The binder covers a surface of a DUF2500 family protein from Erysipelotrichaceae where a short helix, neighbouring strands and the C-terminal tail present a mixture of hydrophobic and charged side chains. The binder, a 74-residue miniprotein, meets it with its second and third helices.

Target sequence: MKNERIEIQATLSEKKDGDYFPIPGRVPQPTQIYELHFDTETGPVILEVSAFEYDVVEVGDHGVLVYEGNKLISFGDKIKEFHM

Starting binder sequence: GLSEDELIILRMFYEVKRRMPKEYRDASDEKIIEIIEYIYYFYKEKGIDNFNFIASNMTEFIERRYRLYKKANQ

In silico complex, binder last:
Amino acid sequence: MKNERIEIQATLSEKKDGDYFPIPGRVPQPTQIYELHFDTETGPVILEVSAFEYDVVEVGDHGVLVYEGNKLISFGDKIKEFHM
Amino acid sequence: GLSEDELIILRMFYEVKRRMPKEYRDASDEKIIEIIEYIYYFYKEKGIDNFNFIASNMTEFIERRYRLYKKANQ
Repeated sequence: MKNERIEIQATLSEKKDGDYFPIPGRVPQPTQIYELHFDTETGPVILEVSAFEYDVVEVGDHGVLVYEGNKLISFGDKIKEFHM
Repeated sequence: GLSEDELIILRMFYEVKRRMPKEYRDASDEKIIEIIEYIYYFYKEKGIDNFNFIASNMTEFIERRYRLYKKANQ
């Protein structure tokens, strides 16, 4: 089964970045991880995004959020969908 | 000749293509340029002009979008 595409009204409630170190005692490659946390009618939605998508949005932004699994497709008028 | 913006976009296009993994090379050049213009003008409006920073963000975004496209067509 392919991931379902979900469309829902959302408000950006929090933006998080940080390094990623998966296992203590191993030498991991630090990875810059960007997360956007959205409030929706059906509960919180947390999506992993690119640095560009992270830069585009501000907490409090509101609009139609479209996503599949944990991947953002579009958000309001700030992040548009591109068809590759 | 080309405007300053057009020259920078052309440089960014070649840099993005150089950075992309070869399994993503069937992505349309027209679609890549569309994304590059979108991201370039966003950062320019914010007063950000660091070439390597912007090219890196462009490459990351394009790769993520291409992975979604490939998964949806399998």

The structures and changes in binding described here all come from computation, not from measurement. Each variant is made from the baseline, the best design up to that point, and compared with it. Edits always refer to the binder.

The first variant, E34K/Y69L, changes a glutamate lying against the target's F82 and a tyrosine lying against its M84. Predicted affinity falls. L69 still meets M84, but K34 has no stable partner, and new backbone hydrogen bonds from the binder's K31 and R65 to the target's tail do not compensate. Either the charge reversal or the lost ring could be responsible.

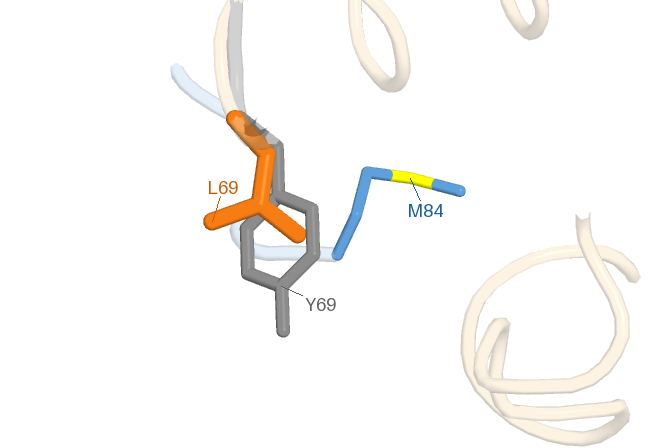
Y69L beside the target's M84, with the old side chain in gray, the new one in orange and target residues in blue, as in all the close-ups. Here and below, any dashes link polar atoms that lie close in one sampled model; the text goes by what most predictions agree on, which may be fewer bonds.

A72S replaces a third-helix alanine that has no lasting contact with the target. The ranking is essentially unchanged. The serine only grazes the target's K2, probably too peripheral a contact for a hydroxyl to matter.

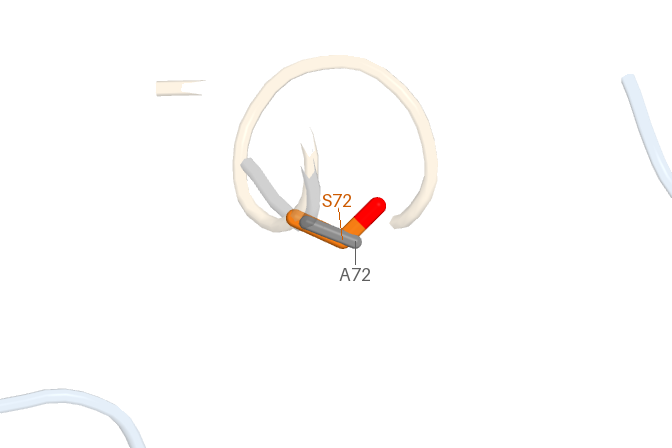
A72S, with no target residue close enough to be drawn.

In N57E/F61N, the original asparagine lightly touches the target's A51, F52 and D55, while the phenylalanine packs against its F52, E53 and F82. This variant ranks far lower, and no reliable binding pose emerges. Removing a ring from between two target phenylalanines is plausibly costly, although a new negative charge near D55 may also contribute.

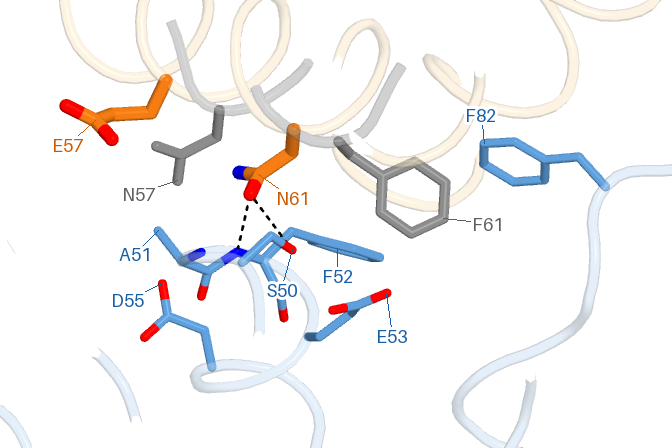
N57E and F61N among the target's S50, A51, F52, E53, D55 and F82.

E60L/R65I makes two charged positions hydrophobic. E60 rests on the target's S50 and hydrogen-bonds to the backbone of A51; R65 forms a salt bridge with the target's E53, bonds to the backbone of I73 and packs against I73 and M84. Predicted affinity drops sharply, leaving the binder's placement uncertain. Neither new side chain can hydrogen-bond, which suggests that grease is no substitute for at least one of these polar links.

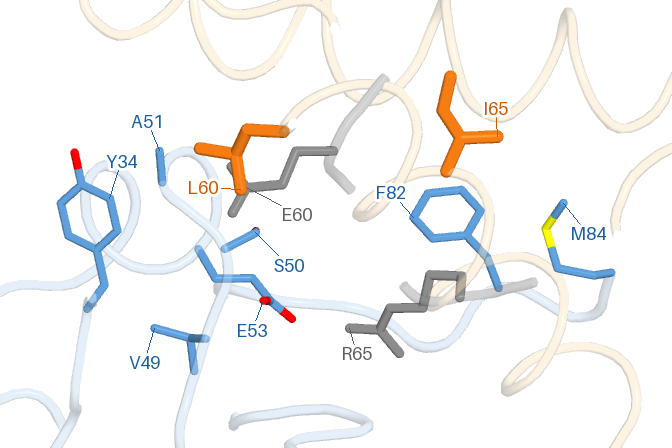
E60L and R65I laid onto the baseline pose, near the target's S50, A51, E53 and M84.

F61N/Y69T removes two third-helix rings, one against the target's F52, E53 and F82 and the other against its M84. The result is expected to be a much weaker binder, and it cannot be positioned with confidence. Both variants containing F61N behave this way, pointing to a need for hydrophobic bulk at 61, though neither isolates the edit.

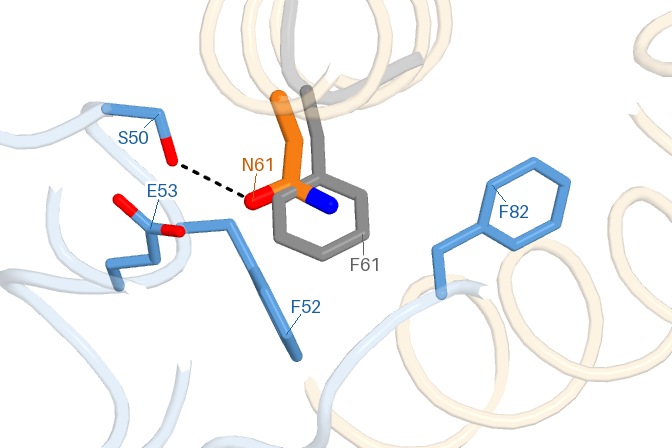
F61N beside the target's S50, F52, E53 and F82.

On the second helix, Y38K/I39L alters two residues that touch the target's F52. Y38 also packs against the target's K80 and F82 and hydrogen-bonds to the backbone of K78. The variant ranks far below the baseline and has no dependable pose. Lysine in place of the ring seems the likelier cause, since it gives up a broad packing surface and brings positive charge near two target lysines, but the change in side-chain shape at 39 may matter too.

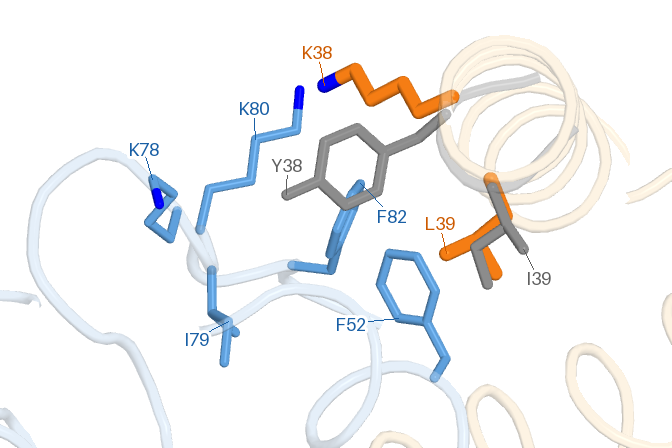
Y38K and I39L laid onto the baseline pose, by the target's F52, K78, K80 and F82.

Y43N/Y69V replaces a tyrosine that packs on the target's F52 and D55 and hydrogen-bonds to D55, along with the tyrosine on its M84. Predicted affinity falls steeply, and the arrangement of the complex is unresolved. Asparagine can donate a hydrogen bond but probably lacks the reach and surface of Y43; the smaller residue at 69 may add to the loss.

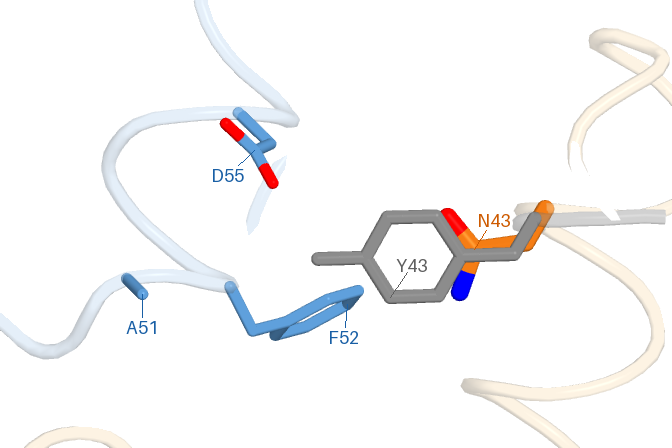
Y43N laid onto the baseline pose, next to the target's A51, F52 and D55.

F53Y adds a hydroxyl to a binder ring that just brushes the target's D55. Predicted affinity rises, and this variant becomes the baseline. Y53 now hydrogen-bonds to D55. As the only edit, it can be credited with the gain, most likely because a ring already in position acquires a donor suited to the carboxylate.

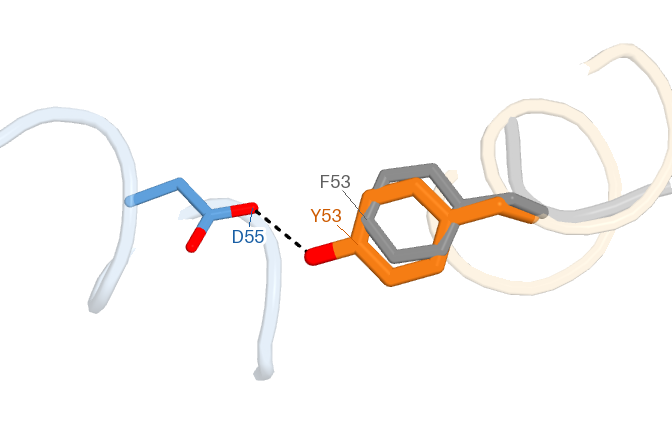
F53Y and the target's D55.

K46G/N57V changes two residues with only glancing contacts, K46 with the target's E58 and N57 with its A51, F52 and D55. It ranks lower. V57 does pack against F52, but G46 has no steady contact. Glycine removes a positive charge near an acidic patch and, like valine, is a modest or poor helix former, so the added packing may simply be outweighed.

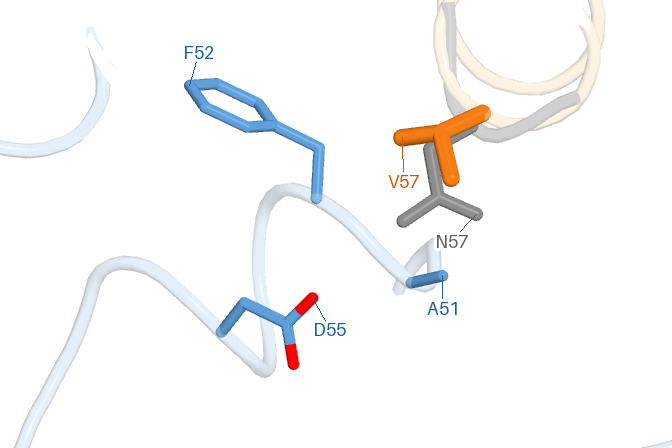
N57V beside the target's A51, F52 and D55.

F42R/L68I replaces a phenylalanine lying on the target's F52, D55 and V56, and a leucine lying on its K71. The variant is expected to be a stronger binder, and both edits join F53Y in the baseline. R42 keeps the packing on F52 and V56 and adds a hydrogen bond to the backbone of the target's K78, while I68 only skims the target's E68 and K71 to I73. The binder's K46 settles onto D55 and V56, and its R65 trades packing on I73 for a bond to the backbone of L72. Arginine's combination of a hydrocarbon stem and a polar tip is an attractive explanation, though the two edits are not separated.

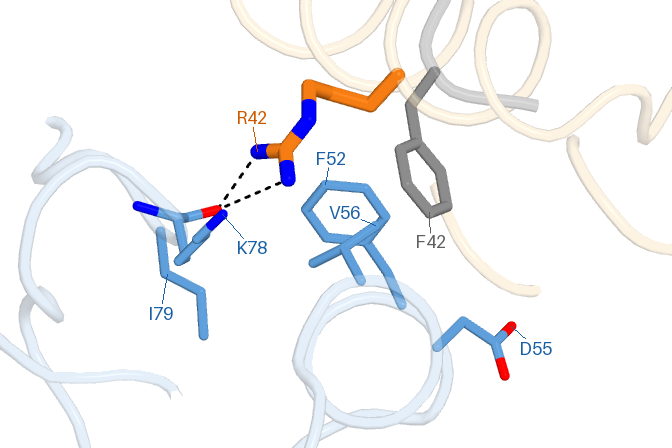
F42R among the target's F52, D55, V56, K78 and I79.

E34F/R42F puts rings at two second-helix positions. In the current baseline, E34 forms a salt bridge with the target's K80 and packs on F82, while R42 touches the target's F52 and V56 and bonds to the K78 backbone. Predicted affinity is much reduced. Both rings pack against the target, but the two polar links disappear, as does a bond from the binder's Y38 to the K80 backbone. This is consistent with a preference for arginine at 42, although E34F may share the cost.

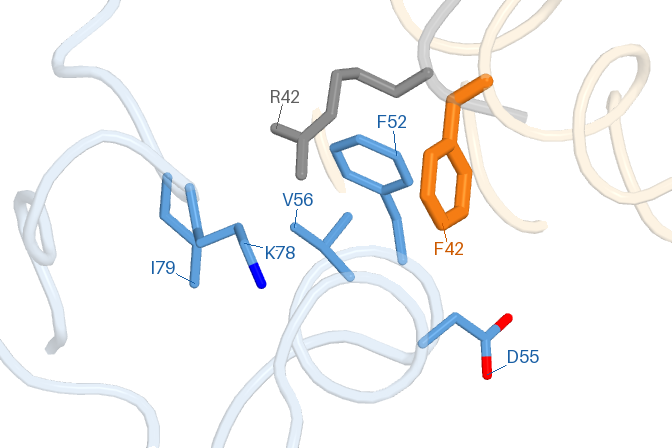
R42F with the target's F52, D55, V56, K78 and I79.

Y66V shrinks a tyrosine that rests on the target's M84. The variant ranks about level with the baseline. Valine scarcely reaches M84, so this contact with the target's last residue appears to contribute little.

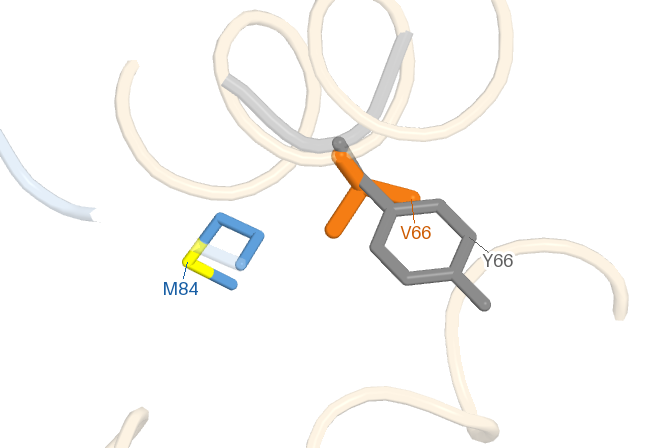
Y66V next to the target's M84.

E60V/F61Y edits the glutamate that meets the target's S50 and A51 backbone, together with the ring against its F52, E53 and F82. A weaker binder is expected. Y61 retains all three partners, whereas V60 loses its contacts, and new backbone bonds from the binder's R42 and R64 do not make up the difference. The lost hydrogen bond at 60 is the most visible explanation, but partly burying a hydroxyl at 61 could also be unfavorable.

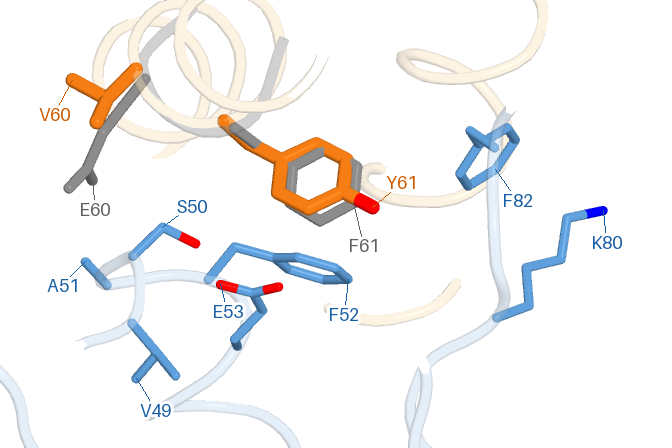
E60V and F61Y near the target's S50, A51, F52, E53 and F82.

K46S/E60P changes that same glutamate and a lysine that now packs on the target's D55 and V56, bonds to the D55 backbone and forms a salt bridge with E58. The variant ranks far lower, with no trustworthy pose. Serine is presumably too short to replace the lysine, and proline both removes the carboxylate and tends to disrupt a helix. Either could account for the loss.

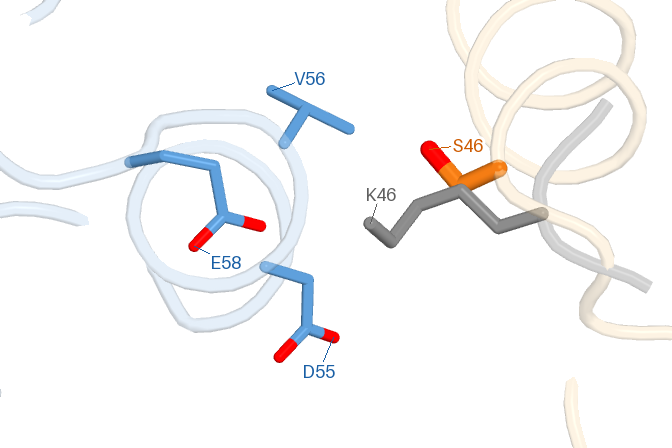
K46S laid onto the baseline pose, by the target's D55, V56 and E58.

A72G removes a methyl group that is in slight contact with the target's K2. Predicted affinity holds steady. That contact goes, as does the bond from the binder's R65 to the target's L72 backbone, suggesting that neither is essential.

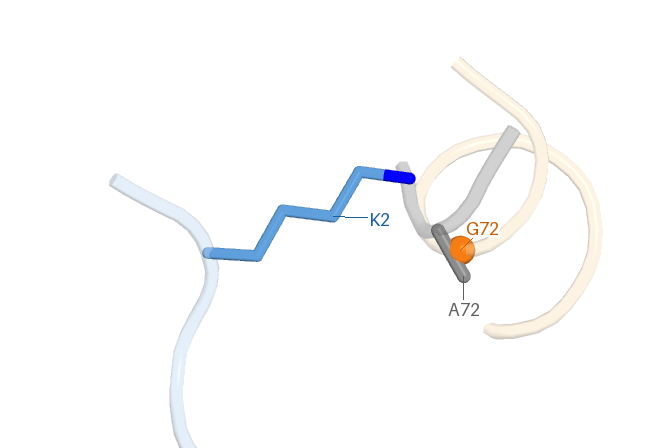
A72G and the target's K2.

E34K/A72L reverses the charge of the glutamate that meets the target's K80 and F82, and enlarges the alanine near its K2. The ranking hardly moves. K34 loses the salt bridge and only brushes F82, L72 finds no partner, and the binder's Y69 picks up the target's H83. The salt bridge therefore seems dispensable. This shifts suspicion toward Y69L in the first variant and R42F in E34F/R42F, although the backgrounds or substitutions differ.

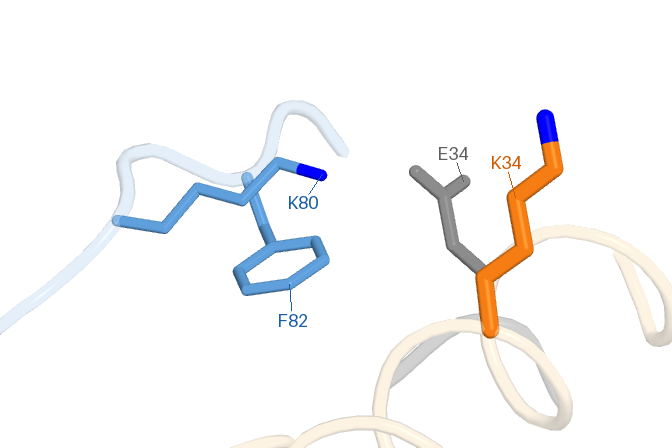
E34K beside the target's K80 and F82.

Y66L exchanges the ring at 66, on the target's M84, for an aliphatic side chain. Predicted affinity stays about the same. Leucine keeps the M84 contact, and the binder's R65 again loses its bond to the target's L72 with no evident penalty. As with valine, the result implies that position 66 needs no ring.

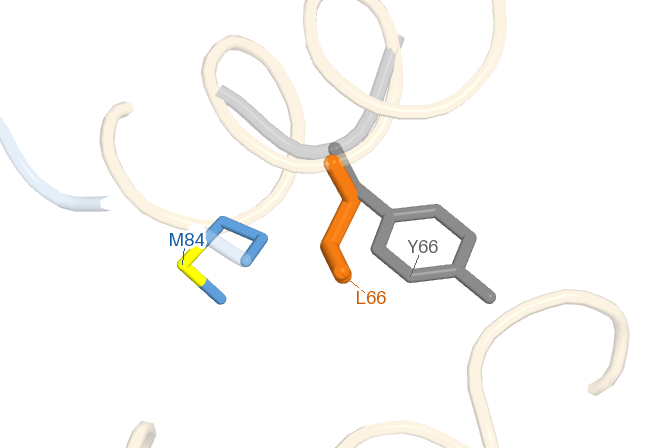
Y66L against the target's M84.

The best design overall carries F42R/F53Y/L68I. It ranks far higher than the starting binder, and its interface is predicted with confidence.

Final binder sequence: GLSEDELIILRMFYEVKRRMPKEYRDASDEKIIEIIEYIYYRYKEKGIDNFNYIASNMTEFIERRYRIYKKANQ

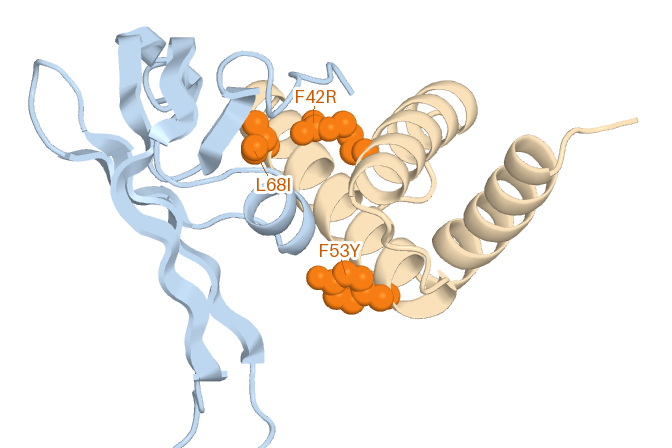
The final complex, with the target in pale blue, the binder in pale orange and the side chains that differ from the start as orange spheres.

The predictions favor a binder that covers the target's F52 and F82 with aromatic and aliphatic side chains, here Y38, Y43 and F61 supported by I35 and I39, and surrounds them with polar groups able to reach a partner. On the target's acidic helix, they favor tyrosines at binder positions 43 and 53 donating hydrogen bonds to D55, with a long basic residue at 46 for E58 and another at 65 for E53. Exposed target backbone offers further holds, for R42 at K78 and E60 at A51. Among these preferences, only the gain from Y53 rests on a single edit; the rest are inferred from paired edits and contacts.

Binder positions 66 and 72 tolerate the substitutions tried, and 34 can apparently do without its negative charge, whereas the ring at 69 is more safely kept. The predictions argue against replacing the central rings with small or charged side chains at 38, 43 and 61, exchanging hydrogen-bonding residues for purely hydrophobic ones at 42, 60 and 65, and placing glycine or proline at helical positions that contact the acidic side of this surface.